Engineer: Which surface of the target does the binder cover?

Analyst: A patch of helices, strands and loops on prefoldin from Kickxellaceae, possibly one domain of the protein. The structures are models, and every effect on binding is a computational judgment of the predicted interface, not a measurement.

Engineer: The target sequence is: MAEDSTMQQVYFRITQKIQDSQKQIGQIEAQIAGNDRESRLASLTRREIEGLDSSTPMYKSVGKMFVQAPRDALIDELDASIESAKTMTDALEKKHKFVKRELDEATGNLRDVIQSMKASAAASSSATA

The starting nanobody is: EVQLQASGGGFVQPGGSLRLSCAASGATSSNYGMGWFRQAPGKEREFVSAISNGPSGTHYYADSVKGRFTISRDNSKNTVYLQMNSLRAEDTATYYCAWLRFFSGGFLVLYWGQGTQVTVSS

Predicted starting complex, target first:
Amino acid sequence: MAEDSTMQQVYFRITQKIQDSQKQIGQIEAQIAGNDRESRLASLTRREIEGLDSSTPMYKSVGKMFVQAPRDALIDELDASIESAKTMTDALEKKHKFVKRELDEATGNLRDVIQSMKASAAASSSATA
Amino acid sequence: EVQLQASGGGFVQPGGSLRLSCAASGATSSNYGMGWFRQAPGKEREFVSAISNGPSGTHYYADSVKGRFTISRDNSKNTVYLQMNSLRAEDTATYYCAWLRFFSGGFLVLYWGQGTQVTVSS
Repeated sequence: MAEDSTMQQVYFRITQKIQDSQKQIGQIEAQIAGNDRESRLASLTRREIEGLDSSTPMYKSVGKMFVQAPRDALIDELDASIESAKTMTDALEKKHKFVKRELDEATGNLRDVIQSMKASAAASSSATA
Repeated sequence: EVQLQASGGGFVQPGGSLRLSCAASGATSSNYGMGWFRQAPGKEREFVSAISNGPSGTHYYADSVKGRFTISRDNSKNTVYLQMNSLRAEDTATYYCAWLRFFSGGFLVLYWGQGTQVTVSS
């Protein structure tokens, strides 16, 4: 009774850890994909700006409005966006590796708990026979 | 390279309506947006309206024209329209069509059309 309740609490905690880790991995992977997509679009825009005359009027979004912005300022913003996406992806890859290791560990722990529950059930059956 | 031909300007009384058209030709693609700017004598060219690229392109309006102007696009003709209703004297300007490249932080004006004059007066 007390042993079963304790084992069930451990089982529950481990399965919650696994579910949480799997959810985090999915979120991290989606964030990396979004960063990669935004970085590619920023790089294409930067190349397109490089092909334009330096006097070409350019507009920057401010809320729902657009204001004229200098070419160099937009290039600086695009370069900062590309660098920020790279830095963020690097951080997300490190977090992905950490959470993946936690998932592997929790999966192993779950296997051990299931083995212990099976051994306990088998011992109880033998004692009553 | 893209060429833009704007038309539809004219003289109209306050409260009246006009419809501007801008046809794009050359190396056109549905991956670009189109828009309208205007410039009154002695003033800077200002944003009026734009439609971003894509089948459900977002419609943008300057606060001064929201509710009175409607932008639309016919992709089969590479043409953008600006329906201008409830015109006021302050809408008097040369209107310029623009070929736009949108990105997450704004847009670039890649090409300008020739202006078409809109005059609103009694």

Numbering runs sequentially along each chain. What does F107R do in the binder's CDR3?

Analyst: It is computed to be strongly favorable and becomes the parent. The start has no reliable pose, whereas R107 pairs backbones with target S61, hydrogen-bonds to the G63 backbone and packs against S61 and F66. A polar side chain may suit this strand edge better than phenylalanine.

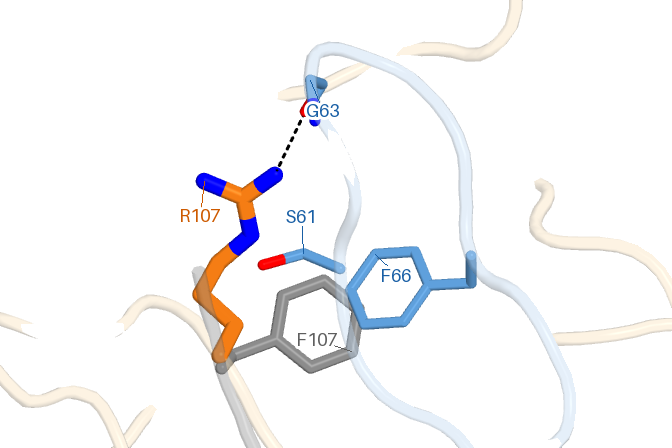
F107R near target S61, G63 and F66, with the old binder overlaid on the new pose: old side chain gray, new orange, target blue. Only one of the repeated predictions is pictured each time, with dashes for its possible hydrogen bonds; the text counts only contacts that most of the models share.

Engineer: What about N31Y/R107L/Y111H?

Analyst: This mutant is a far poorer predicted binder, with no dependable pose. In the parent, CDR1's N31 touches target L41 and Y111 touches L52. Making 107 hydrophobic again is a plausible cause, though not an isolated one.

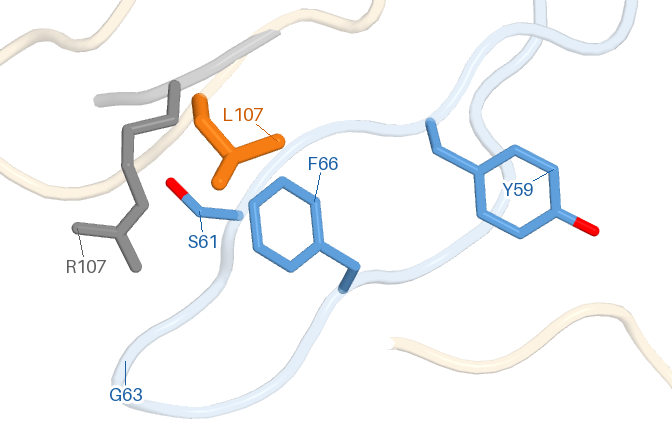
R107L overlaid on the parent's pose near target S61, G63 and F66.

Engineer: And N31F/V109Q/L110R?

Analyst: It is expected to reduce affinity sharply, and placement becomes uncertain. V109 packs on target Y59 and F66, and L110 on T45 and E48; polar replacements may spoil that packing.

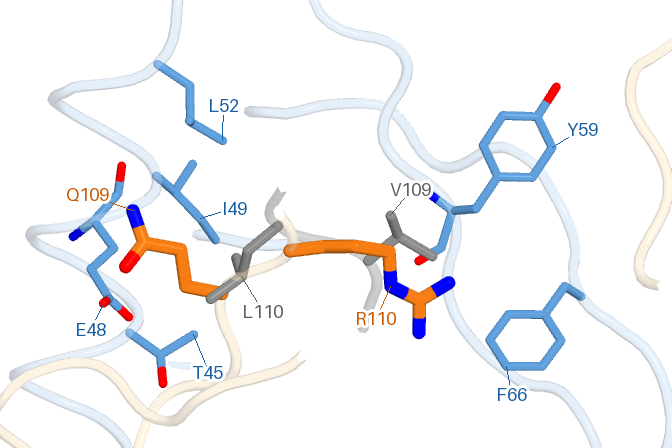
V109Q/L110R overlaid on the parent's pose near target T45, E48, Y59 and F66.

Engineer: How does R101L/L108Y/V109A fare?

Analyst: It is predicted to be highly deleterious, without a settled pose. Leucine cannot keep R101's salt bridge to target E48, alanine offers less packing at 109, and tyrosine adds a hydroxyl where L108 meets target I49, M58, K60 and L74. Any could contribute.

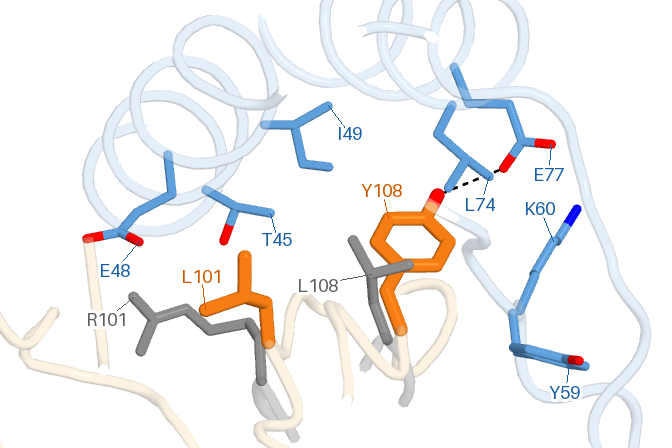
R101L/L108Y near target T45, E48, K60 and L74.

Engineer: What of S104E/G106A/L108F?

Analyst: The mutant is computed to be very unfavorable and has no credible pose. S104 hydrogen-bonds to target E38, so glutamate there may be repelled. G106 only grazes target S61, and L108F's share is unresolved.

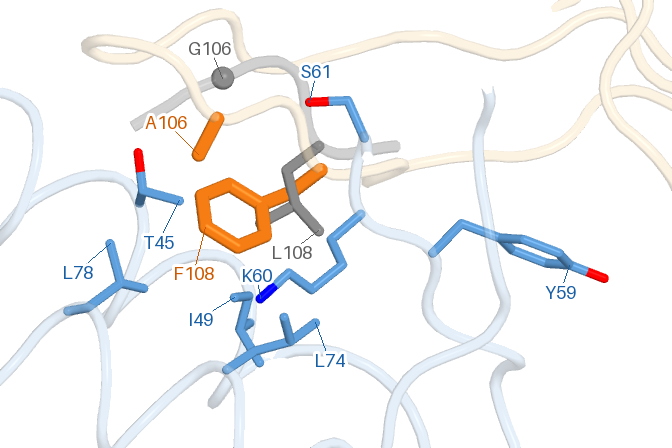
G106A/L108F near target K60, S61, L74 and L78.

Engineer: And L100G/V109F/L110I?

Analyst: This is a better predicted binder and the new parent. Position 100 gives up target F66, which F109 packs against while keeping the backbone bond to Y59. I110 trades target T45 for I49 and M58, and binder F102 and F103 gain contacts with F66 and A42. The loop seems to repack, with no single substitution clearly responsible.

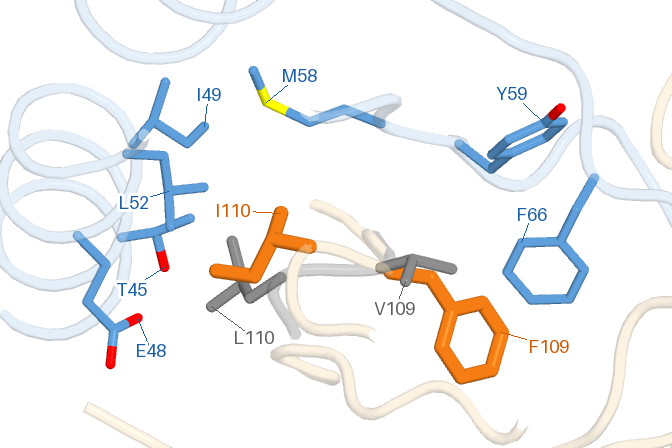
V109F/L110I near target I49, M58, Y59 and F66.

Engineer: What does G100F/F103V/F109S do?

Analyst: A large loss of affinity is expected, with no reliable pose. It shrinks F103, which covers target L41 and A42, and removes F109's ring from F66. Bulk at 100, where glycine has no stable contact, may not compensate.

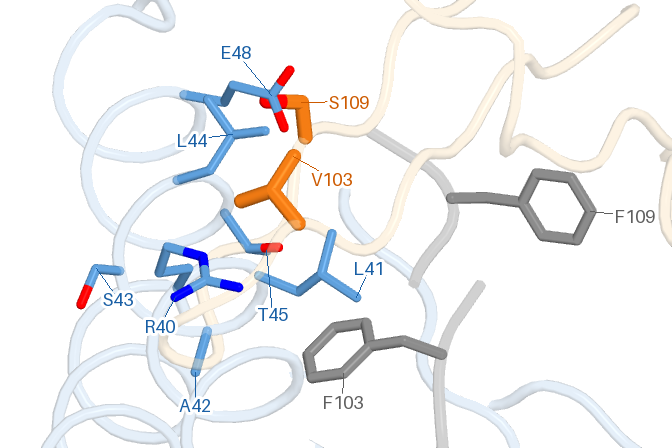
F103V/F109S overlaid on the parent's pose near target L41, A42 and T45.

Engineer: And G105S/R107F/I110P?

Analyst: It is predicted to be severely deleterious, leaving placement uncertain. It restores the starting phenylalanine at 107 and alters the glycine whose backbone bonds to target E38. Proline could also distort the segment facing E48, I49 and M58.

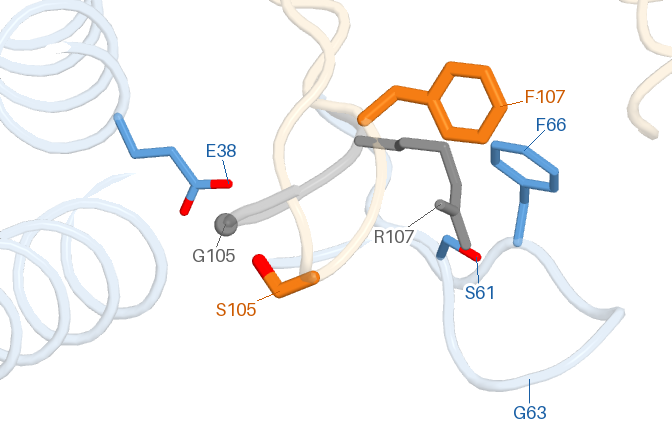
G105S/R107F near target E38, S61 and F66.

Engineer: How about S104N/L108F/I110Y?

Analyst: It is expected to enhance affinity and is carried forward. N104 keeps a backbone bond to target E38, and F108 adds L78 to its K60 and L74 contacts. Y110 extends the packing to target T45 and L52 and hydrogen-bonds to E48. The larger rings probably fill this surface better, with tyrosine's hydroxyl suiting its acidic edge.

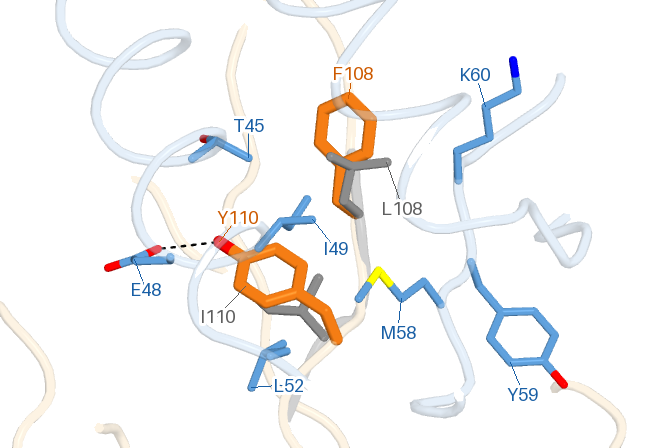
L108F/I110Y near target E48, I49, L52, M58 and K60.

Engineer: What happens with R107E/F109W/Y110W?

Analyst: It is computed to be strongly unfavorable. The backbone pairing with target S61 and Y59 survives, as does the hydrogen bond from 110 to E48. W110 loses target M58 and binder F102 leaves F66, but other contacts form, so the size of the drop is not well explained.

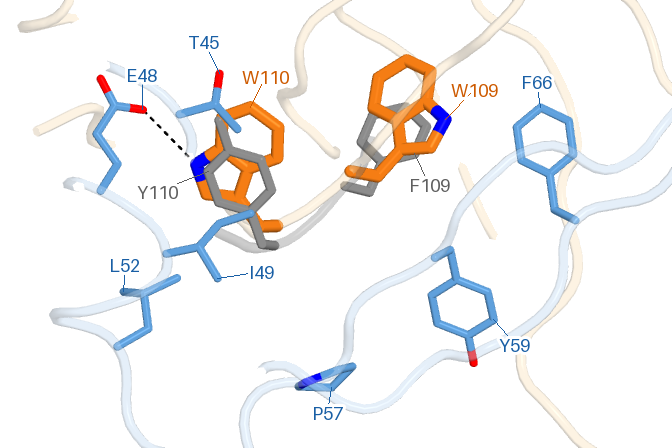
F109W/Y110W near target E48, L52, Y59 and F66.

Engineer: And F102L/F103G/Y110A?

Analyst: The mutant is a much poorer predicted binder, and its pose shifts. L102 still meets target F66, but G103 abandons E38, L41 and A42, and A110 only skims the surface. New CDR1 hydrogen bonds apparently cannot replace that packing.

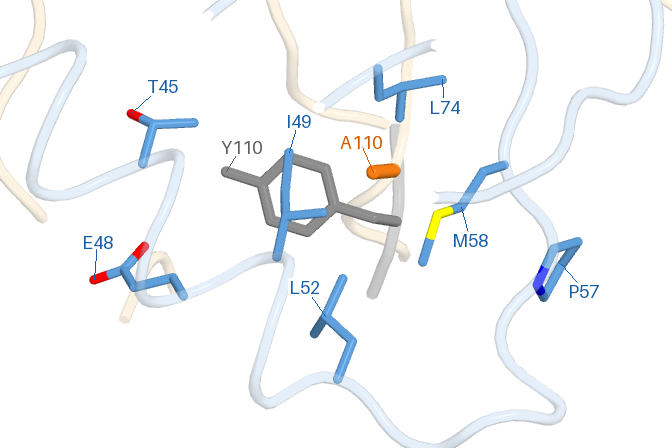
Y110A near target I49, L52 and M58.

Engineer: What about F103G/G105S/Y110A?

Analyst: A steep fall in affinity is expected. G103 and A110 hardly reach the target, and S105 swaps the backbone bond to E38 for a hydrogen bond to target S81. With F102 intact here, suspicion falls on the two missing rings.

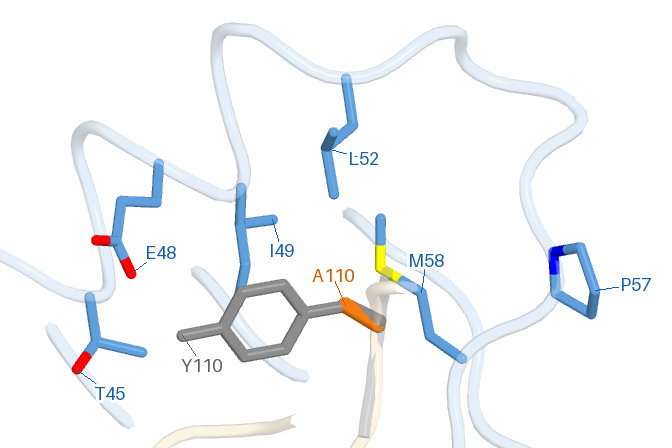
Y110A near target L52, P57 and M58.

Engineer: And F109Q alone?

Analyst: It is predicted to be highly deleterious, with no trustworthy pose. Glutamine could in principle keep the backbone bond to target Y59, so the likely loss is hydrophobic packing on F66, which both valine and phenylalanine supply.

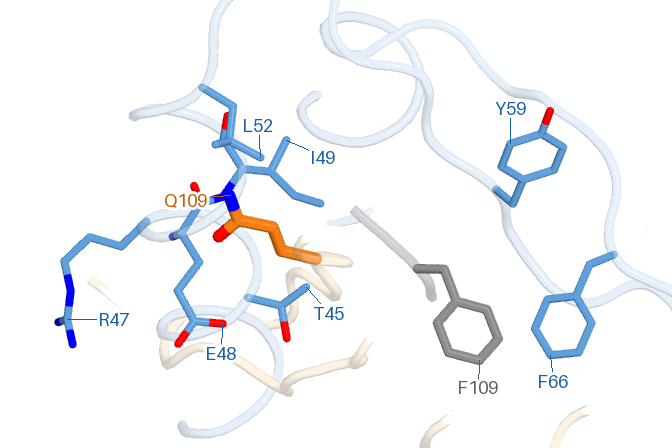
F109Q overlaid on the parent's pose near target Y59 and F66.

Engineer: How does N104S/G105S/Y110E do?

Analyst: It is computed to be very unfavorable. S104 still bonds to target E38, but S105 does not. E110 keeps only the L52 packing and sits close to target E48, probably turning a hydrogen bond into repulsion.

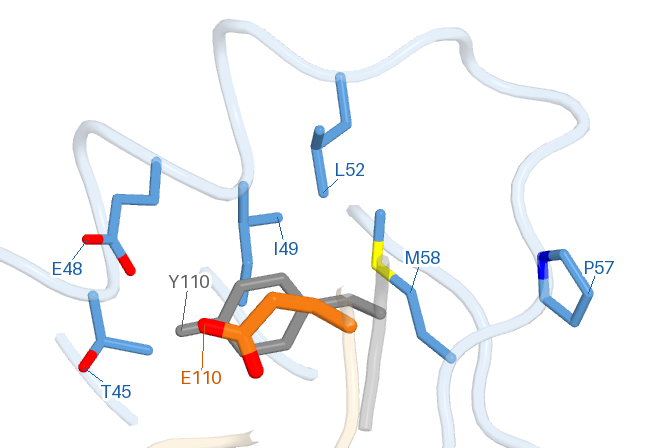
Y110E near target E48, I49 and L52.

Engineer: And W99R/R101Y/F109L?

Analyst: This is a far poorer predicted binder, in a different pose. W99 brushes target E48, while R99 makes no lasting contact. Y101 packs against E48 without the salt bridge, and L109 leaves target Y59 and F66 for K60 and L74, suggesting that the strand pairing has slipped.

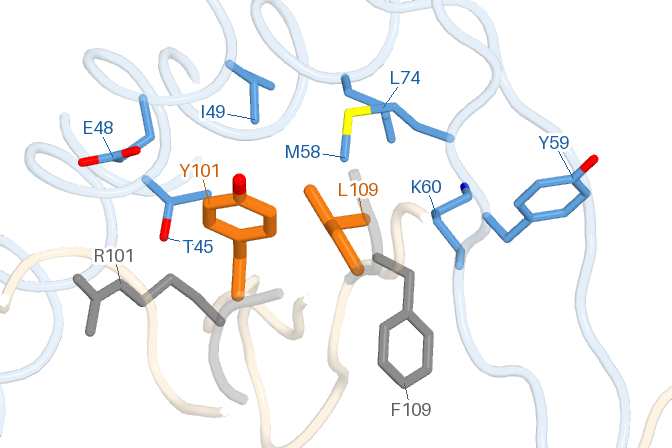
R101Y/F109L near target E48, Y59, K60 and L74.

Engineer: What does R107N do?

Analyst: It is predicted to be neutral, and the parent stays. Asparagine keeps the backbone pairing with target S61 and the packing on S61 and F66, so a positive charge seems unnecessary here.

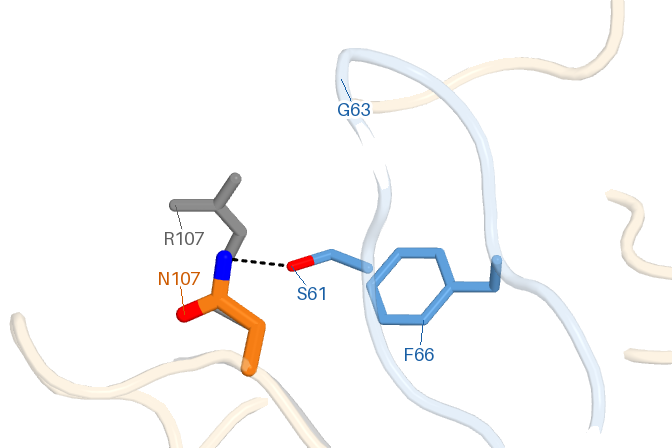
R107N near target S61, G63 and F66.

Engineer: And N104S?

Analyst: Predicted affinity is essentially unchanged, so N104 remains. Serine keeps the backbone bond to target E38 and replaces packing with another hydrogen bond. The earlier S104N/L108F/I110Y gain therefore probably comes from one or both rings.

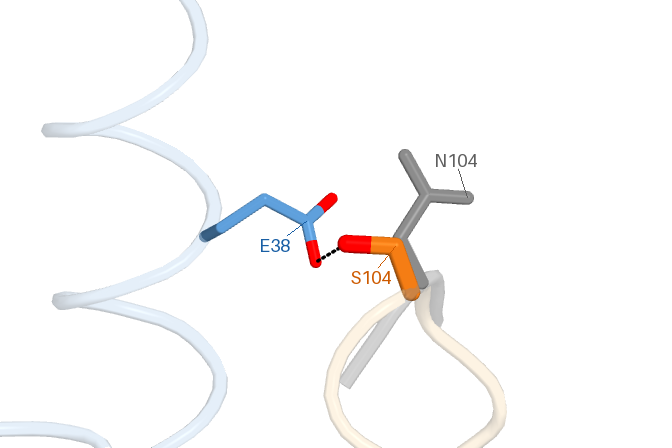
N104S beside target E38.

Engineer: Which design is best overall?

Analyst: The one carrying L100G/S104N/F107R/L108F/V109F/L110Y, a far better predicted binder than the start, with a confidently modelled interface.

Its sequence is: EVQLQASGGGFVQPGGSLRLSCAASGATSSNYGMGWFRQAPGKEREFVSAISNGPSGTHYYADSVKGRFTISRDNSKNTVYLQMNSLRAEDTATYYCAWGRFFNGGRFFYYWGQGTQVTVSS

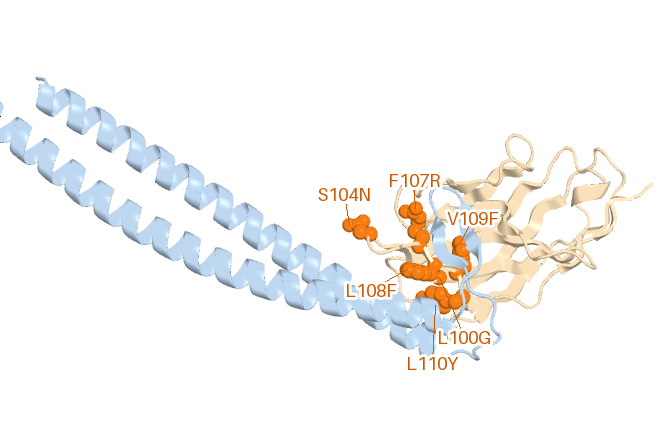
The final complex, target pale blue and binder pale orange, with side chains that differ from the start as orange spheres.

Engineer: So what does this target want from a binder?

Analyst: The predictions favor a CDR3 that pairs its backbone with target S61 and Y59 through positions 107 and 109. Alone, arginine or asparagine serves at 107, and phenylalanine far outperforms glutamine at 109. Binder F102 and framework F37, F47 and W112 add packing around target Y59 and F66.

Evidence elsewhere comes mostly from combined substitutions. It favors F103 over target L41 and A42, F108 against L74 and L78, and Y110 across I49, L52 and M58. Target E48 suits R101's charge and Y110's hydroxyl, while E38 suits serine or asparagine at 104 followed by G105.

The predictions argue against acids facing E38 or E48, hydrophobic residues at 107, polar ones at 109, shrinking 103 and 110, and tryptophans at 109 and 110 combined with glutamate at 107.